# Redesigning a nanobody against a grass thioredoxin domain

The target was a thioredoxin domain-containing protein from the Paniceae grasses, possibly one domain of a longer chain: MGCCGSSAVDDEEHLDYSAGKVTIIPDLRCWELKLNEASELGQTVVVKFSATWCGPCRNAAPVFAELSLKHSDLLFMSIDVDELPELVTQFDVRATPTFIFMRDKKEIDKLVGGNQEDLQKKFDPYCQQN

The starting binder was a nanobody (VHH): QVQLVESGGGLVQAGGSLRLSCAASGRISSISAMGWFRQAPGKERESVAAIRFSRGRTHYADSVKGRFTISRDNSKNTVYLQMNSLKPEDTAVYYCAALRFDPDDGSRIDIYWGQGTQVTVSS

Folding the sequences together gives this model.
Amino acid sequence: MGCCGSSAVDDEEHLDYSAGKVTIIPDLRCWELKLNEASELGQTVVVKFSATWCGPCRNAAPVFAELSLKHSDLLFMSIDVDELPELVTQFDVRATPTFIFMRDKKEIDKLVGGNQEDLQKKFDPYCQQN
Amino acid sequence: QVQLVESGGGLVQAGGSLRLSCAASGRISSISAMGWFRQAPGKERESVAAIRFSRGRTHYADSVKGRFTISRDNSKNTVYLQMNSLKPEDTAVYYCAALRFDPDDGSRIDIYWGQGTQVTVSS
């Protein structure tokens, strides 16, 4: 179960995360709780800002889910820009999808756009932990 | 291009009330949400309240729930922040923000900020 219990699922009917362990963040309270938990564990967080009306977001969703299994030591989260405009503004998200990497509640890296090769390359620093 | 004009800030005693207004003009037909942020000296900017235009859903920071109310005048693309039971810790510059989804580029989000209005709550 993710933060705040089960998500309503399929608010984003074309954002398919079923292959992985992606936490859907429905509100600011859940956002704050999950970031606090990750910070206490020293865990890196990967946040995907998406919209259901965004084709590249739909294309990136299965890849994001697969990465969440491959990099199970990171916390993967999904934010709908329509539901959480406060976070869109806070992180200056100007396009979807945008991926933000965070440590200790601070942004440490940002990838704009849905290019799947670029997304996978962002995880190269984390792939050598076997 | 969207322009945001705030008004209604000022000095008020603790326990008092103020009503902030933010009027949007320009290419306003695709504004999806508007909201208020605040920044006190030496602190990070924080979200205060937001309203989504499609269904009028509102959200509030925990620190202002029950005291502040955001509302919208649909005919004028104006949002209001009614601030009641003000405390000295509410002292900050309050900024209006608007999100616009670009109808010509479905992946682009435009963010617009007002210039800010000072709210000072004396004890």

The site combined a loop around target Trp53, a stretch where acidic Asp82, Glu83 and Glu86 mingled with nonpolar Val81, Pro85 and Val88, and a loop from Asp92 to Thr96. The nanobody met it with its three binding loops (CDR1 to CDR3) and part of its framework. Residues are numbered sequentially along each chain, without an antibody scheme.

All structures and outcomes here were computed, and none was measured in an experiment.

## 1. p.Arg108Lys

Binder Arg108, in CDR3, only grazed target Arg94 and Ala95. Its replacement was predicted to be tolerated, and the starting design remained the running best. Lysine made the same glancing contacts, so exchanging one positive side chain for another probably mattered little here.

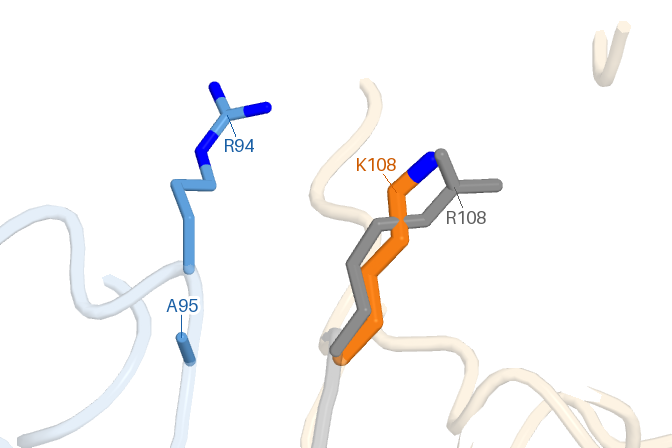
The p.Arg108Lys change beside target Arg94 and Ala95, with the old side chain in gray, the new in orange and target residues in blue. Here and below, any dashes link polar atoms that lie close in one sampled model; the description keeps to bonds found in a majority of the models.

## 2. p.Ser54Arg, p.Thr58Ala and p.Phe101Leu

Binder Ser54 and Thr58, in CDR2, had no lasting target contact, while Phe101 in CDR3 rested against target Trp53, Val81 and Asp82. This variant scored above the start and became the running best.

Arg54 formed a salt bridge with target Asp82, Leu101 kept the phenylalanine's partners, and Ala58 stayed unengaged. CDR3 also gained backbone hydrogen bonds to target Trp53 and Thr96. The new charge pair plausibly helped, but no change was tested alone.

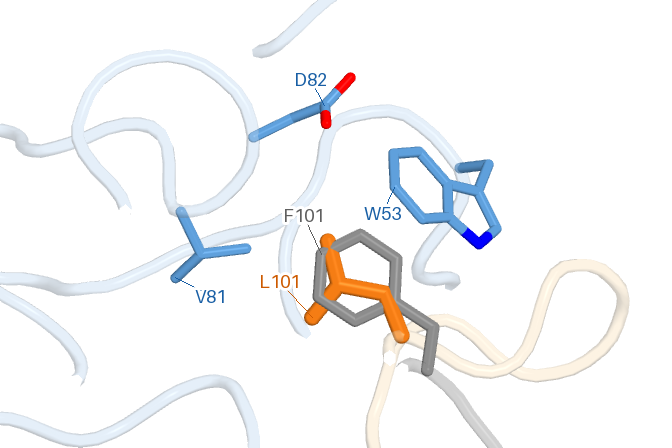
The p.Phe101Leu change with target Trp53, Val81 and Asp82.

## 3. p.Asp105Ala

Binder Asp105, in CDR3, brushed target Trp53. The modelled interaction got weaker with alanine, so aspartate stayed. Ala105 made no stable contact, and both the Arg54 salt bridge and the backbone hydrogen bond from binder Asp102 to target Trp53 disappeared. Aspartate may have helped indirectly, by positioning the loop.

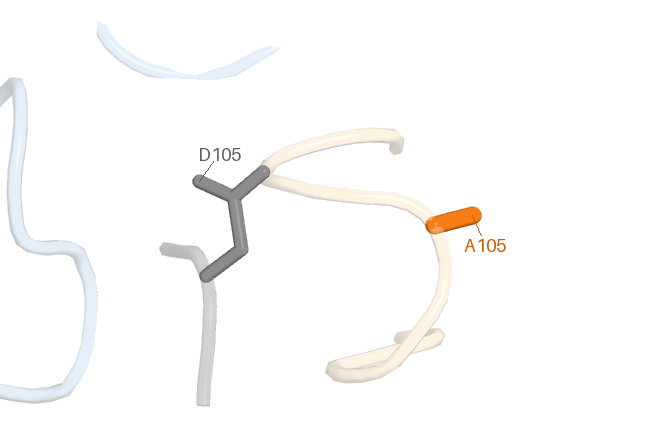
The p.Asp105Ala change, with the old binder laid onto the new pose and no target residue near enough to draw.

## 4. p.Arg52Thr, p.Arg54Tyr, p.Leu101Tyr and p.Ile111Phe

In CDR2, Arg52 and Arg54 formed salt bridges with target Glu83 and Asp82, respectively. In CDR3, Leu101 touched target Trp53, Val81 and Asp82, and Ile111 touched target Val88, Thr89, Asp92 and Arg94. The variant was a poorer predicted binder and was dropped.

Both salt bridges vanished. Tyr101 retained only target Trp53, and Phe111 only Val88 and Thr89. Lost charge pairing, ill-fitting rings or both could have been responsible.

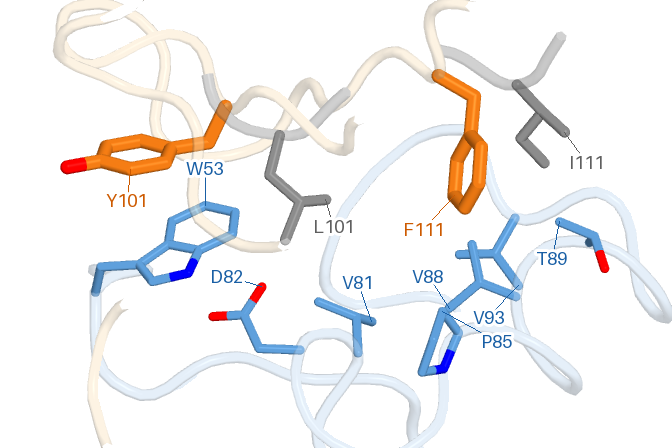
The p.Ile111Phe and p.Leu101Tyr changes amid target residues including Trp53, Val81, Val88 and Thr89.

## 5. p.Arg52Met

Binder Arg52 lay against target Asp82 and Glu83, pairing its charge with the latter. Methionine was favored by the calculation and joined the running best.

Met52 settled against target Glu83 and Pro85. A flexible nonpolar chain may have suited the proline ring, though the contacts explained the gain only partly: the salt bridge and some CDR3 contacts were lost.

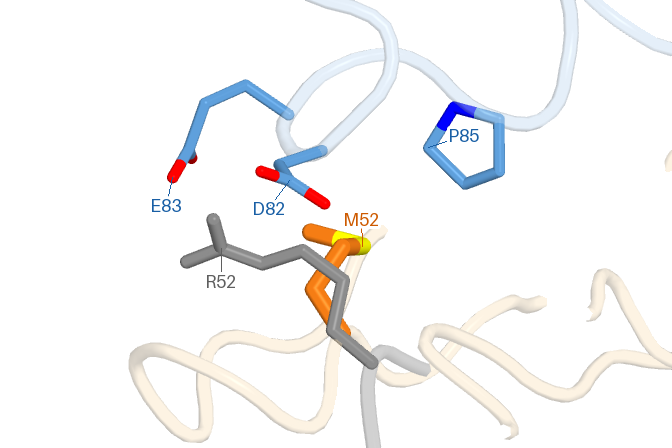
The p.Arg52Met change with target Asp82, Glu83 and Pro85.

## 6. p.Leu101Trp, p.Asp105Asn and p.Ser107Lys

Within CDR3, Leu101 touched target Trp53 and Val81, Asp105 skimmed target Trp53 and Cys54, and Ser107 shared a backbone hydrogen bond with target Thr96. The variant scored far below the running best.

Trp101 touched only target Trp53, Asn105 had no regular partner, and Lys107 kept the backbone bond. New polar contacts elsewhere did not compensate. Extra bulk or a more positive loop might have been the cause.

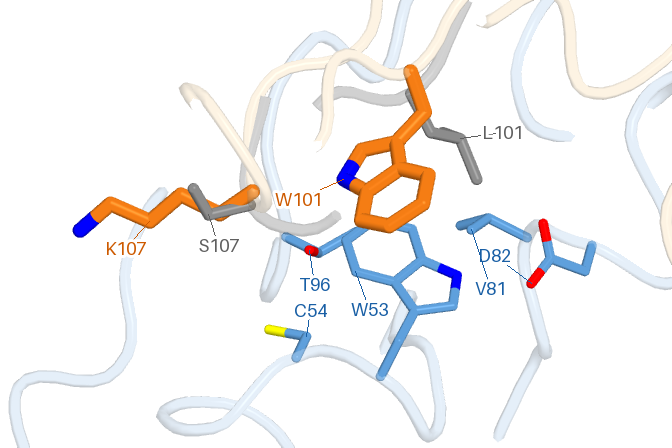
The p.Ser107Lys and p.Leu101Trp changes with target Trp53, Cys54, Val81, Asp82 and Thr96.

## 7. p.Ser107Val

Binder Ser107 held target Thr96 backbone to backbone. Valine was predicted to be advantageous and was carried forward. It preserved that bond, added another to Thr96, and nestled against target Trp53, Cys54 and Thr96. Its small branched side chain probably covered surface that serine had left open.

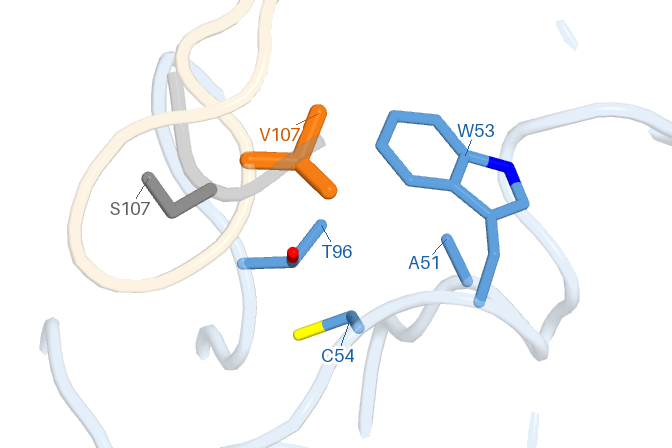
The p.Ser107Val change with target Ala51, Trp53, Cys54 and Thr96.

## 8. p.Gly106Val

Binder Gly106, in CDR3, lightly touched target Cys54, Pro56 and Thr96. With valine, the modelled interaction got much weaker, and glycine stayed. Val106 found no lasting contact, and neighboring Val107 lost its extra hydrogen bond to target Thr96. Branching so near the backbone may have strained the loop.

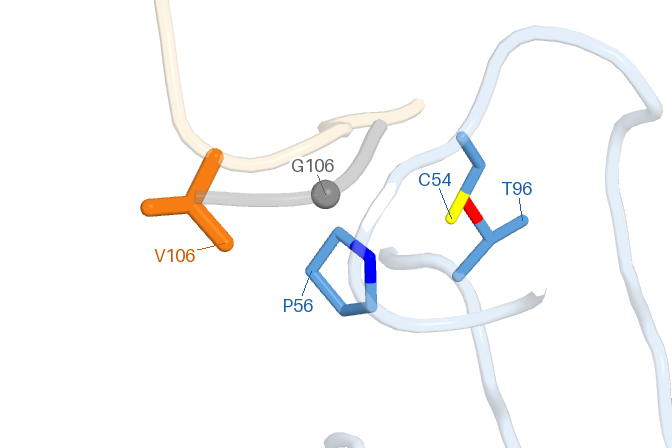
The p.Gly106Val change with target Cys54, Pro56 and Thr96.

## 9. p.Leu99Phe

Binder Leu99, in CDR3, sat against target Pro85 and Val88. Phenylalanine scored about level with it and was not adopted. The ring kept only Pro85. Binder Leu101 gained packing while Val107 lost some, suggesting a roughly even trade.

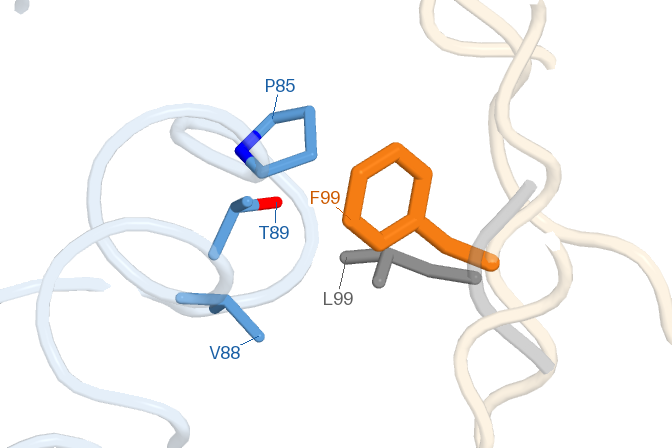
The p.Leu99Phe change with target Pro85, Val88 and Thr89.

## 10. p.Arg55His, p.His59Gly and p.Gly106Asn

In CDR2, Arg55 formed a salt bridge with target Glu83, and His59 a hydrogen bond with target Glu86. Gly106 grazed target Cys54, Pro56 and Thr96. The calculation strongly disfavored this variant.

His55 and Gly59 hardly reached those glutamates, and the Arg54 salt bridge went too. Asn106 leaned on target Trp53, while Val107 left Trp53 and Cys54. A looser hold on the acidic stretch probably contributed.

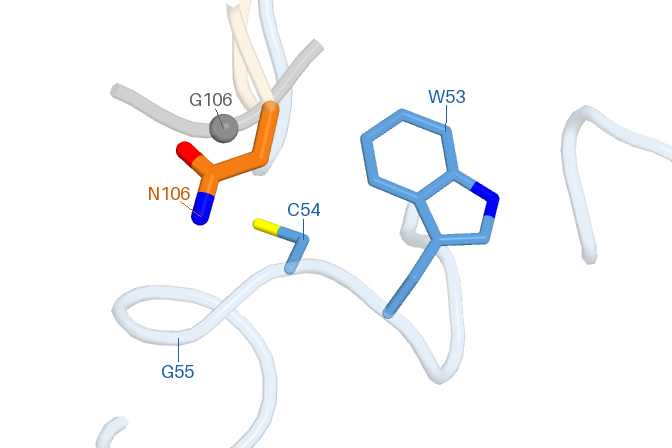
The p.Gly106Asn change with target Trp53, Cys54 and Gly55, the old binder laid onto the new pose.

## 11. p.Pro103Met, p.Asp105Tyr, p.Val107Tyr and p.Ile109Tyr

In CDR3, Pro103 touched target Trp53, Asp105 brushed target Pro56, and Val107 covered target Trp53, Cys54 and Thr96. Ile109 lay among target Val81, Val88 and Val93 to Ala95, bonding to the Arg94 backbone.

The variant was a far poorer predicted binder. It could not be placed reliably on the target, leaving its contacts unknown. The larger side chains may simply not have fitted.

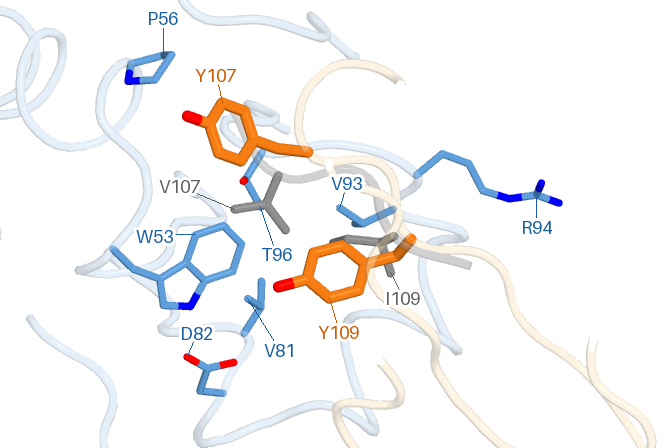
The p.Ile109Tyr and p.Val107Tyr changes with target residues including Trp53, Val81, Arg94 and Thr96.

## 12. p.Ala50Lys, p.Met52Asn, p.Leu99Met and p.Ile109Phe

In CDR2, Ala50 skimmed target Pro85 and Glu86, and Met52 touched target Glu83 and Pro85. Leu99 met target Pro85 and Val88, while Ile109 occupied the patch around target Val81 and Val93. This variant scored far below the running best.

The binder shifted. Lys50 paired with target Glu83, Asn52 disengaged, and Met99 moved to target Trp53, Val81 and Asp82. Phe109 kept the isoleucine's partners. The new salt bridge apparently could not offset the rearrangement.

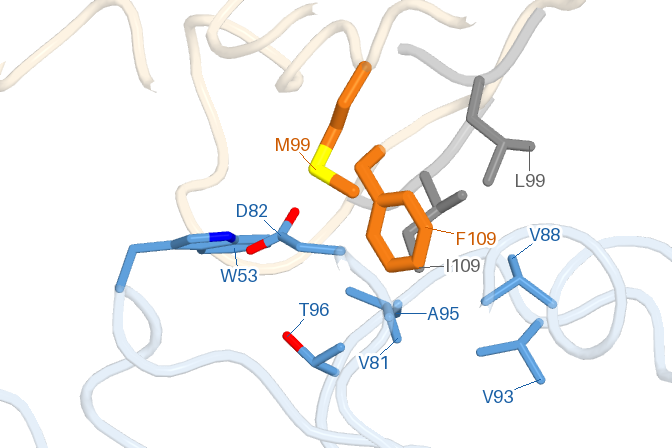
The p.Ile109Phe and p.Leu99Met changes with target residues including Trp53, Val81, Val88 and Val93.

## 13. p.Gly106Leu

Binder Gly106 made only faint contact with target Cys54, Pro56 and Thr96. Leucine was predicted to be damaging and was discarded. Leu106 reached target Trp53, but Val107 exchanged Trp53 and Cys54 for Pro56, and the Arg54 salt bridge broke. Leucine may have displaced its neighbor without adding enough in return.

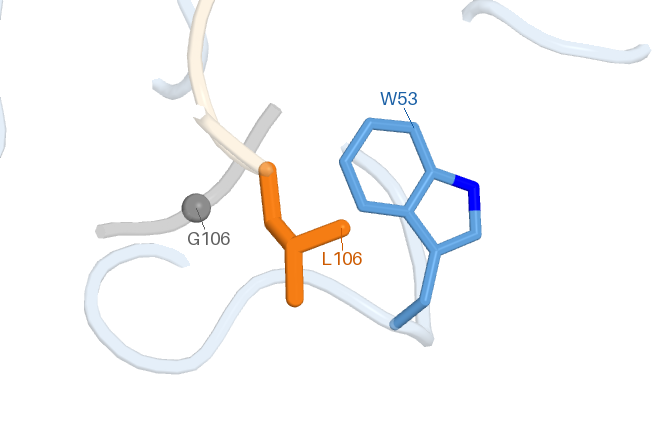
The p.Gly106Leu change beside target Trp53, the old binder laid onto the new pose.

## 14. p.Arg54Val, p.Arg55Phe, p.Leu99Ala and p.Asp105Asn

Binder Arg54 and Arg55 paired with target Asp82 and Glu83. Leu99 rested on target Pro85 and Val88, and Asp105 grazed target Pro56. The modelled interaction got far weaker, and no dependable binding arrangement emerged. Removing charge pairs and nonpolar packing together was a plausible cause.

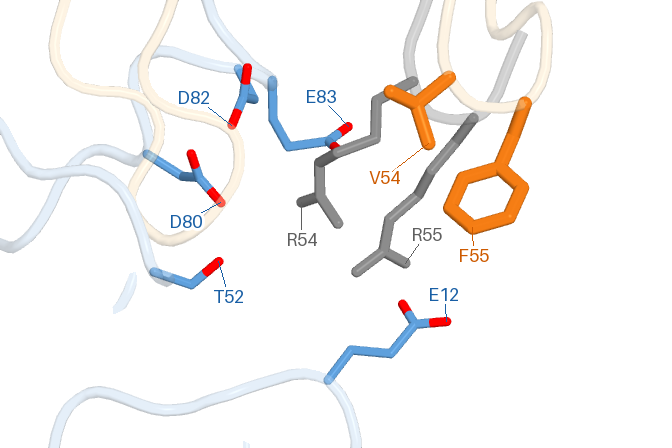
The p.Arg54Val and p.Arg55Phe changes near target residues including Asp80, Asp82 and Glu83, the variant laid onto the earlier design's pose.

## 15. p.Arg55Asp, p.Leu101Phe, p.Gly106Glu and p.Val107Thr

Binder Arg55 paired with target Glu83, and Leu101 touched target Trp53. Gly106 brushed target Cys54, Pro56 and Thr96, while Val107 covered target Trp53, Cys54 and Thr96. This variant was a better predicted binder and became the running best.

Glu106 lay along target Trp53 and Cys54 and hydrogen-bonded to the Gly55 backbone. Thr107 met target Pro56 and kept the backbone bond to Thr96, while the restored Phe101 reached target Trp53 and Val81. Asp55 made no lasting contact, and the Arg54 salt bridge was lost. Glutamate may have helped by adding a hydrogen bond that valine, asparagine and leucine had not made, but its effect was never isolated.

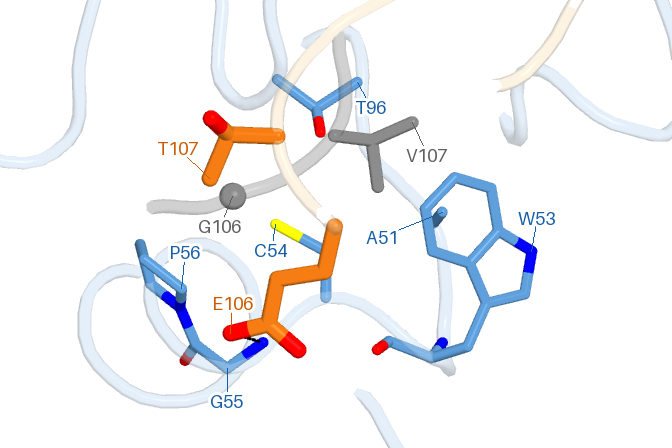
The p.Val107Thr and p.Gly106Glu changes with target Ala51, Trp53, Cys54, Gly55, Pro56 and Thr96.

## The final design

Variant 15 was the overall best: QVQLVESGGGLVQAGGSLRLSCAASGRISSISAMGWFRQAPGKERESVAAIMFRDGRAHYADSVKGRFTISRDNSKNTVYLQMNSLKPEDTAVYYCAALRFDPDDETRIDIYWGQGTQVTVSS

It carried p.Arg52Met, p.Ser54Arg, p.Arg55Asp, p.Thr58Ala, p.Gly106Glu and p.Ser107Thr. It scored far above the start, with a confidently predicted interface.

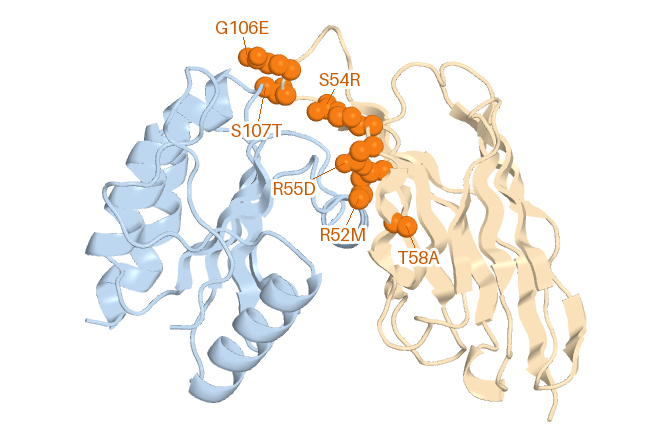
The final complex, with the target in pale blue, the binder in pale orange and side chains that differ from the start as orange spheres.

## What this target wants

The predictions favored nonpolar cover across the site: binder Ala33, Met52 and Leu99 on target Pro85, Phe101 on target Trp53 and Val81, and Ile109 on target Val81 and Val88. Binder Phe37, Ile111 and Trp113 gathered around target Thr89.

Backbone bonds from binder positions 107 and 109 to target Thr96 and Arg94 persisted in every running best, and a small branched residue was favored at 107. At 106, glutamate was favored in a combination that included Thr107, whereas valine or leucine alone was disfavored.

Binder Arg57 and His59 supplied partners for target Glu83 and Glu86, but more salt bridges did not reliably mean stronger predicted binding. The calculations argued against replacing binder Asp105 and, less certainly because the changes came in groups, against crowding CDR3 with tyrosine or tryptophan or stripping CDR2's polar contacts without compensation elsewhere.